Target, pyridoxamine 5'-phosphate oxidase from Mycobacteriales (possibly a single domain): MPELTSAQADEFLRGLHVGVLAIERKSNPPLAVPIWYDVDDAGNVVIGMGVDSLKGKLLRRAGRATFTVQREEPPYEYVSVEGSVTFGDPDRSVTERMAKRYLGDESGTAFMAGWSADGAMLVTLATEKVRSFVFTE

Starting nanobody, numbered sequentially rather than by an antibody scheme: QVQLQESGGGLVQAGGSLRLSCAASGISVVPNVMAWYRQTPGKQRERIAIITSENETNYVDSVKGRFTISRDDAKNTMYLQMNSLIPEDTAVYYCNLNDEDSPPPMQFWGRGTQVTVSS

Here is the predicted structure of the unmutated complex.
């Protein structure tokens, strides 16, 4: 099964998907949750979450994660990213862009009416290792 | 529709106690991070107490030892027990819920309940 080229993997990652964030734990199976994301200009994965969330706690302890996106219809593809994480301040414009991307302009604006920067953070996952797969008949 | 409804506010003399409640509907409190905020006129809302999905609690220094956040999962309700109240605690108190189960983290706010502490 052929892999995507680096350019193809980046393009796929920038497509509209609900990705899965996987975070290791010491004594339990990994936490794996669906999540909205964006990709910055450098190709890193950007995710908003609560500072005090379970995801946030586990990411701060682990310092790294896996993130996977897939095509749910033929031709089946996936891109999986592994890398270190860094933590930054919440950004209203980034959050609004994500909301509009997933919900559309009207519903994204409604989402932002309830959004608060308080207790929020942005997580950046570096694309240090990329795996991909494309199923071709 | 998600709604958070605060109750239990009112007028109380300094040294007194109040218990605030935040009843949630349309969303479960169990997997979520919840908090109490307060706001005085002309100031930004301040997060004063938080309870995580693992029942870990944190407080700002100004309320530590006097306020206790808790929740009753069976009643889908969060509480703030406020003891040894002082006039500086006078504010509108807001319930906040962070929904971490949805792919985007979403926040919900109550309408607020007034607490007035007289000297």
């Amino acid at each position: 099964m052929p892999e995507l080229t680096s350019a193809q993997a980046d393009e796929f990652l920038r497509g509209l998907h609900v990705g899965v964030l996987a975070i290791e734990r010491k004594s339990n199976p990994p936490l794996a949750v669906p999540i909205w994301y964006d990709v910055d200009d450098a190709g890193n994965v950007v995710i908003g979450m609560g500072v005090d969330s379970l995801k946030g706690k586990l990411l701060r302890r682990a310092g790294r994660a896996t993130f996977t996106v897939q095509r749910e219809e033929p031709p089946y593809e996936y891109v999986s990213v592994e890398g270190s994480v860094t933590f930054g301040d919440p950004d209203r414009s980034v959050t609004e862009r994500m909301a509009k991307r997933y919900l559309g302009d009207e519903s994204g604006t409604a989402f932002m009416a309830g959004w608060s920067a308080d207790g929020a953070m942005l997580v950046t996952l570096a694309t240090e290792k990329v795996r991909s797969f494309v199923f071709t008949e | 529709q998600v709604q958070l409804q605060e109750s239990g506010g009112g007028l109380v003399q300094a040294g007194g106690s109040l218990r605030l409640s935040c009843a949630a509907s349309g969303i479960s409190v169990v997997p979520n991070v919840m908090a109490w905020y307060r706001q005085t006129p002309g100031k930004q809302r301040e997060r004063i107490a938080i309870i995580t999905s693992e029942n870990e609690t944190n407080y700002v220094d100004s309320v530590k030892g006097r306020f206790t956040i808790s929740r009753d999962d069976a009643k889908n309700t969060m509480y703030l027990q406020m003891n040894s109240l002082i006039p500086e605690d006078t504010a509108v108190y807001y319930c906040n819920l962070n929904d971490e189960d949805s792919p985007p983290p979403m926040q919900f706010w109550g309408r607020g309940t007034q607490v007035t502490v007289s000297s």

The site combined a hydrophobic patch around target Pro34, Ile35, Trp36 and Phe111 with polar stretches at Asp52 to Lys57 and Ser116 to Asp118. Binder CDR3 lay on the hydrophobic patch and reached both stretches, with further contacts from CDR1, CDR2 and the framework. All structures and outcomes were computed, and none was tested experimentally.

Mutations refer to the binder. Each variant was built on and compared with the incumbent, the best design up to that point.

## Variant 1

The pair p.Val33Gln + p.Gln107Arg ranked worse than the starting design. Val33 in CDR1 had rested against target Asp52, and Gln107 in CDR3 had hydrogen-bonded to the backbone of target Ser116. The variant could not be placed reliably, and neither mutation could be singled out.

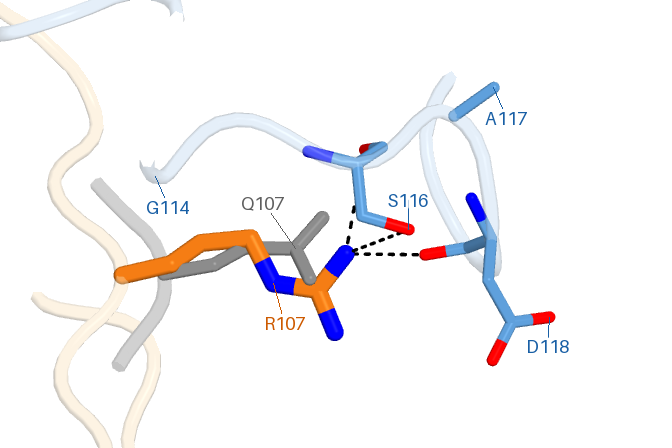
The p.Gln107Arg site near target Ser116 and Asp118, with the old side chain gray, the new one orange and target residues blue. The close-ups each come from a single predicted structure, whose polar contacts are dashed; a bond that most other predictions lack is treated as absent in the text.

## Variant 2

On its own, p.Pro103Ala was predicted to be deleterious. Pro103 in CDR3 had nestled against target Val18, Pro34, Ile35 and Trp36, forming a main-chain hydrogen bond with Trp36. Alanine offers less nonpolar surface and less backbone restraint, which may explain why no dependable pose emerged.

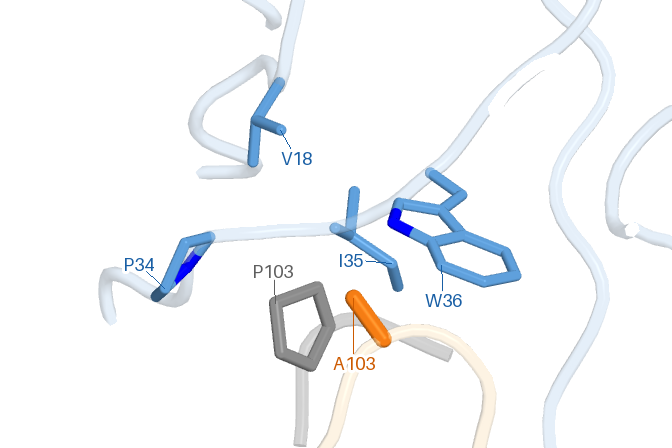
The p.Pro103Ala site with target Val18, Pro34, Ile35 and Trp36.

## Variant 3

In CDR2, p.Ile50Arg was inferior by the score. Ile50 had lain against target Asp52, and the variant's placement was uncertain. Although arginine complements aspartate, binder Arg47 already paired with Asp52, so another long cation may have crowded it.

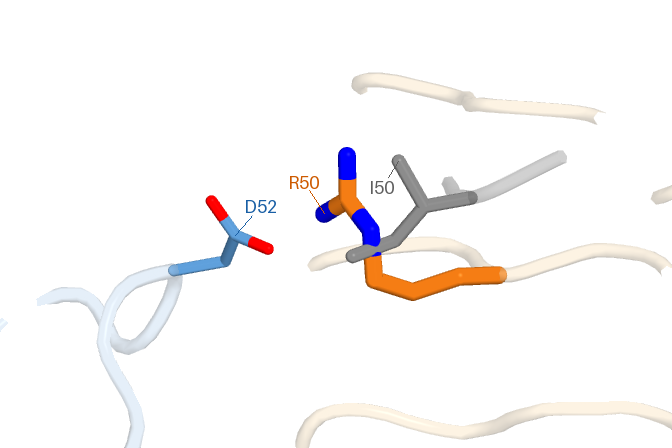
The p.Ile50Arg site beside target Asp52.

## Variant 4

The CDR3 pair p.Asn98Glu + p.Met106Ile was predicted to be beneficial and became the incumbent. Asn98 had lacked a stable partner, whereas the longer Glu98 hydrogen-bonded to the backbone of target Gly50. Binder Glu100 gained a similar bond to target Leu54. Ile106 only grazed target Phe111, against which methionine had packed. The added bonds may have outweighed that loss, but the mutations were not tested separately.

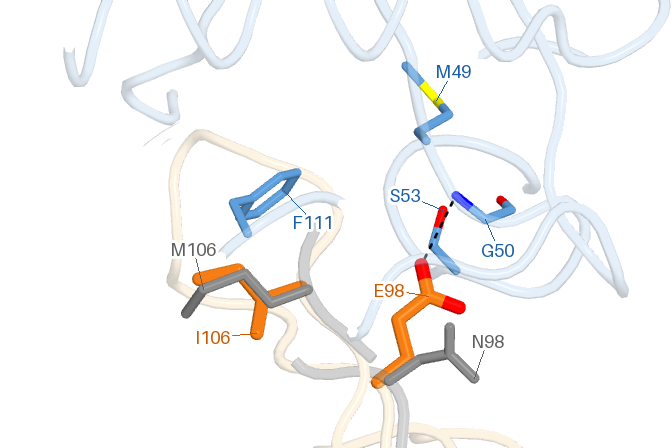
The p.Asn98Glu + p.Met106Ile sites with target Met49, Gly50, Ser53 and Phe111.

## Variant 5

Tested on the new incumbent, p.Pro103Ala ranked far worse. Again no reliable pose was found, suggesting that the added hydrogen bonds could not replace proline's fit against target Ile35 and Trp36.

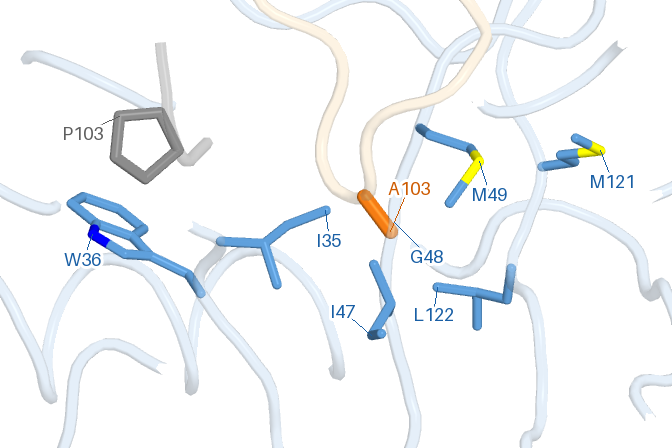
The p.Pro103Ala variant overlaid on the earlier design's pose, near target Ile35, Trp36 and Met49.

## Variant 6

The combination p.Glu54Ile + p.Pro103Trp was predicted to be strongly deleterious. In the incumbent, Glu54 in CDR2 formed a salt bridge with target Lys57. Isoleucine removed that charge, while tryptophan put a bulky ring system in place of compact proline. Either change could account for the unresolved binding mode.

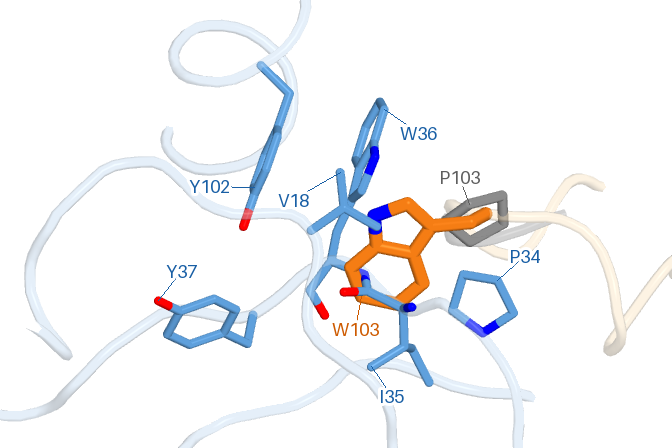
The p.Pro103Trp site overlaid on the earlier design's pose, near target Pro34, Ile35, Trp36 and Tyr102.

## Variant 7

With p.Val33Ile + p.Pro103Arg, the design was markedly inferior by the score. Isoleucine enlarged the side chain beside target Asp52, and arginine brought charge to the position facing the hydrophobic patch. That mismatch was a plausible cause, although no trustworthy pose was available to check it.

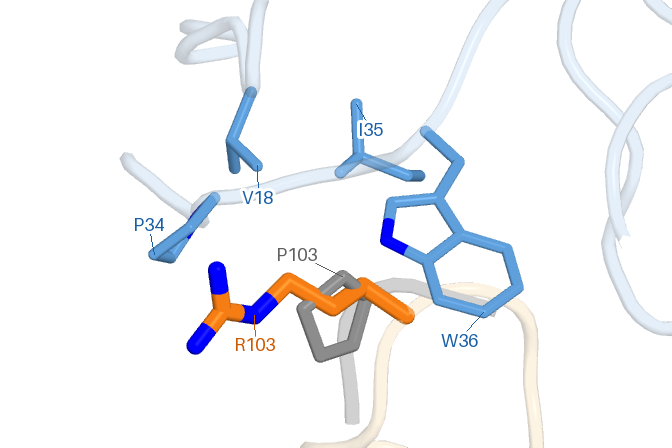
The p.Pro103Arg site with target Val18, Pro34, Ile35 and Trp36.

## Variant 8

A far worse rank followed p.Val33Leu + p.Pro103Leu. Both positions stayed nonpolar, yet the model could not settle on a placement. Hydrophobicity alone therefore seemed insufficient to preserve the contacts with target Asp52 and the Trp36 patch.

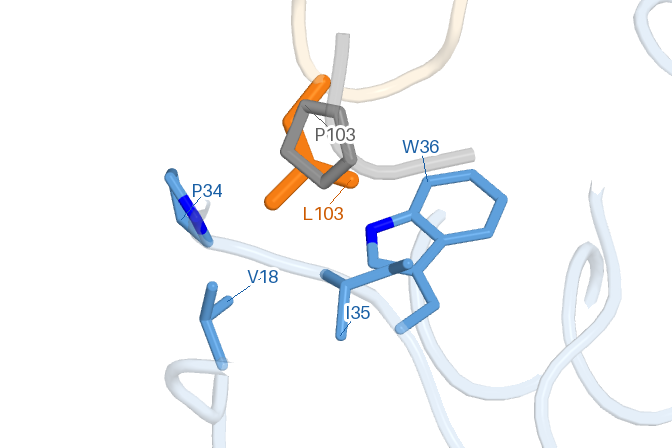
The p.Pro103Leu site with target Val18, Pro34, Ile35 and Trp36.

## Variant 9

The pair p.Glu54Tyr + p.Pro103Met was predicted to be roughly neutral and was not retained. Tyr54 exchanged the salt bridge for packing against target Leu54 and Lys57 and a hydrogen bond to the Asp52 backbone. Met103 still touched target Pro34, Ile35 and Trp36, but lost Val18 and the main-chain bond. The bonds from binder Glu98 to Gly50 and Glu100 to Leu54 also disappeared. Flexible, unbranched methionine may have adapted to the patch, or tyrosine may have offset its cost.

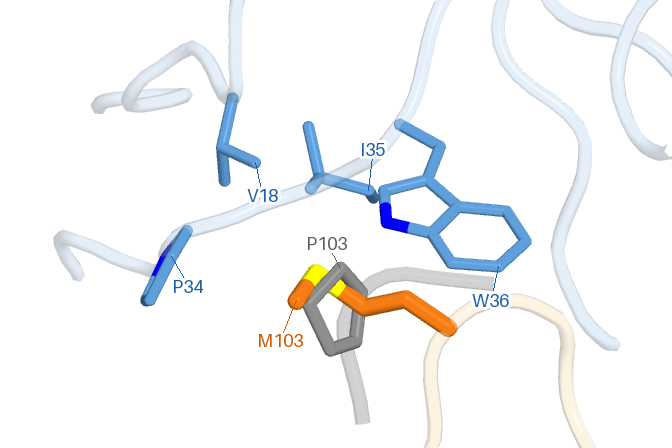
The p.Pro103Met site with target Val18, Pro34, Ile35 and Trp36.

## Variant 10

Together, p.Val33Thr + p.Glu98Val ranked worse. Threonine added a hydroxyl where valine had met target Asp52, and Val98 could not supply glutamate's hydrogen bond to target Gly50. With the pose uncertain, their contributions remained unresolved.

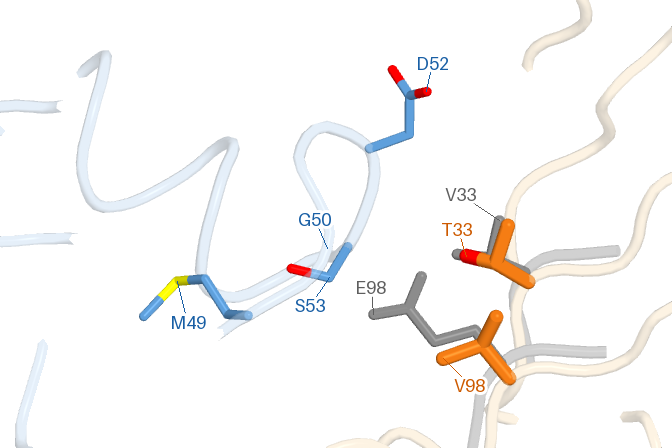
The p.Val33Thr + p.Glu98Val sites with target Met49, Gly50, Asp52 and Ser53.

## Variant 11

The prediction for p.Glu56Leu + p.Pro103Phe was strongly deleterious. Leucine in CDR2 removed the carboxylate that had paired with target Lys57, while phenylalanine introduced a large, rigid ring at the position facing Trp36. No credible pose resulted, and both changes were possible causes.

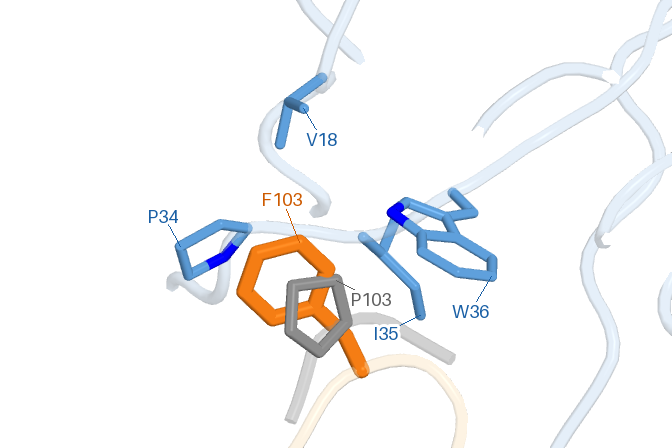
The p.Pro103Phe site with target Val18, Pro34, Ile35 and Trp36.

## Variant 12

The single mutation p.Pro104Ala ranked far better and was carried forward. Alanine kept proline's contacts with target Trp36 and Phe111. Binder Pro105 now reached Phe111, and Glu100 gained a hydrogen bond to the target Lys55 backbone. Meanwhile, Glu98 lost its bond to Gly50 and Pro103 its packing on Trp36. These exchanges did not clearly explain so large a gain, but removing the middle of three consecutive prolines may have let CDR3 settle more favorably.

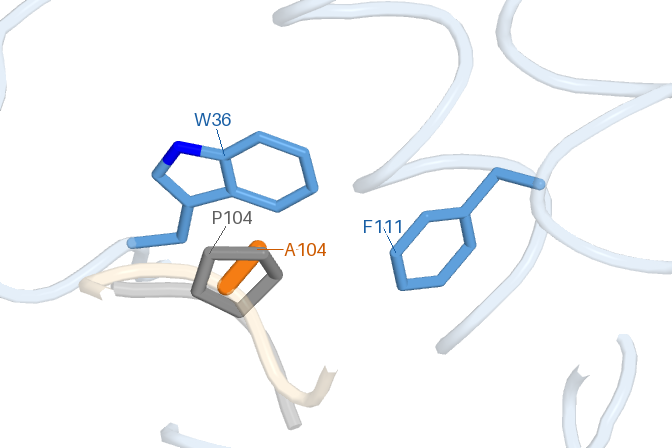
The p.Pro104Ala site with target Trp36 and Phe111.

## Variant 13

By itself, p.Val33Ile was inferior by the score. The slightly larger side chain contacted target Ser53 instead of Asp52. Valine may have fitted this incumbent more closely, although the shift alone did not establish why.

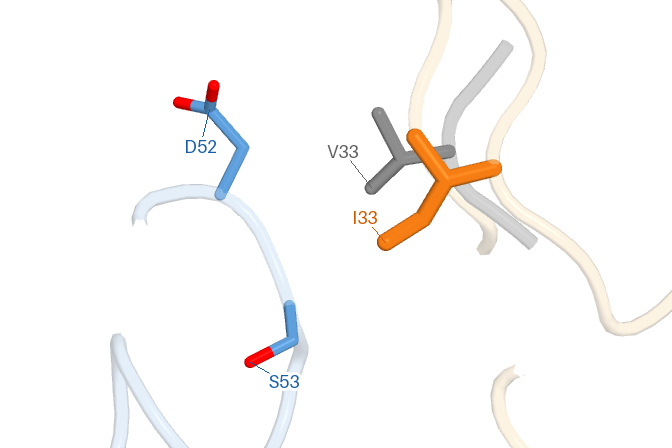
The p.Val33Ile site with target Asp52 and Ser53.

## Variant 14

The CDR3 pair p.Glu100Tyr + p.Ile106Val ranked far worse. Glu100 had packed against target Ser53 and Leu54, hydrogen-bonded to the Leu54 and Lys55 backbone, and formed a salt bridge with Lys55. Tyr100 kept only the bond from its own backbone to Lys55. Since Val106 made firmer contact with target Phe111 than isoleucine had, losing the carboxylate was the likelier cause, though it was not isolated.

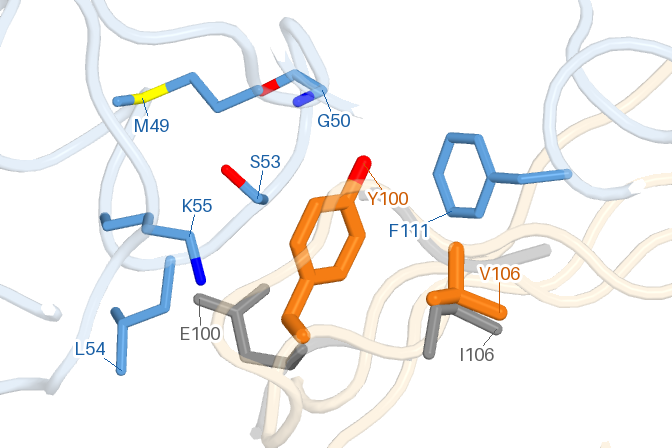
The p.Glu100Tyr + p.Ile106Val sites with target Ser53, Leu54, Lys55 and Phe111.

## Variant 15

The combination p.Ser28Leu + p.Pro105Phe was superior by the score and replaced the incumbent. Position 28 in CDR1 had no persistent target contact with either residue. Pro105 had touched target Phe111, whereas Phe105 lay against Met49, Gly50 and Ala120, whose small or nonpolar side chains could accommodate an aromatic ring.

Framework Arg45 gained a salt bridge with target Asp118, Gln107 bonded to that residue's backbone, and Pro103 regained its packing on Trp36. Val33 drew away from Asp52, and Glu100 lost its packing on Leu54 and its backbone bond to Lys55. The contacts pointed toward Phe105, but a contribution from Leu28 could not be excluded.

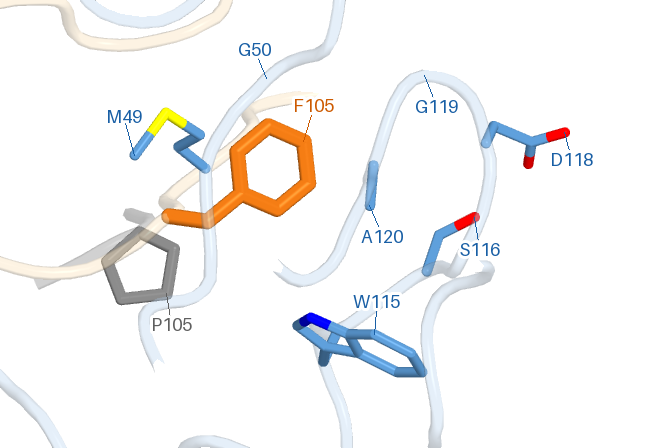
The p.Pro105Phe site with target Met49, Gly50, Trp115 and Ala120.

## Variant 16

The predicted effect of p.Val33Ile + p.Thr57Ile was about neutral, and the incumbent stood. Val33 now only brushed target Asp52 and Ser53, perhaps leaving little to lose when Ile33 settled against Ser53. Position 57 in CDR2 made no lasting contact before or after. Binder Glu100 recovered its Leu54 packing and its backbone bond and salt bridge to Lys55, without improving the rank.

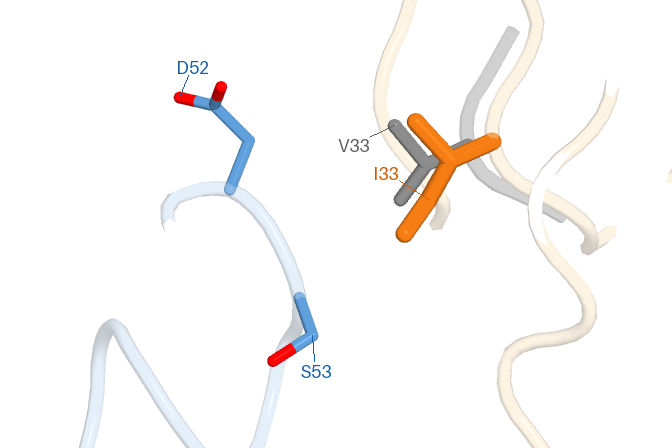
The p.Val33Ile site with target Asp52 and Ser53.

## Final design and target preferences

The best design was variant 15, carrying p.Ser28Leu + p.Asn98Glu + p.Pro104Ala + p.Pro105Phe + p.Met106Ile. It ranked far better than the start and had a confidently predicted interface.

Final sequence: QVQLQESGGGLVQAGGSLRLSCAASGILVVPNVMAWYRQTPGKQRERIAIITSENETNYVDSVKGRFTISRDDAKNTMYLQMNSLIPEDTAVYYCNLEDEDSPAFIQFWGRGTQVTVSS

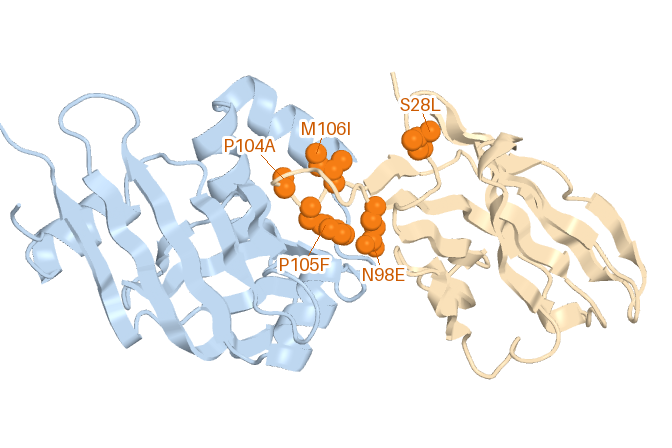
The final complex, with the target pale blue, the binder pale orange and side chains differing from the start as orange spheres.

The predictions favored a nonpolar CDR3 core. Binder Pro103 lay against target Ile35 and Trp36, small Ala104 against Trp36 and Phe111, aromatic Phe105 against Met49, Gly50 and Ala120, and Ile106 against Phe111. Alanine in place of proline at 104 gave the clearest single gain.

Around that core, the favored design matched the target's charges. Binder Glu54 and Glu56 paired with target Lys57, while Arg47 and Arg45 paired with Asp52 and Asp118, respectively. Glu100 and Gln107 hydrogen-bonded to the target backbone at Leu54 and Asp118. Ile50 packed against Asp52, and framework Tyr37 and Trp109 against Asp118. Glu98 was retained, but its bond to Gly50 did not persist.

The predictions argued most consistently against replacing Pro103, where only methionine, accompanied by Tyr54, held its rank. They also disfavored arginine at 50 and, on evidence from a paired mutation, tyrosine at 100. No variant that replaced Val33 improved on its incumbent.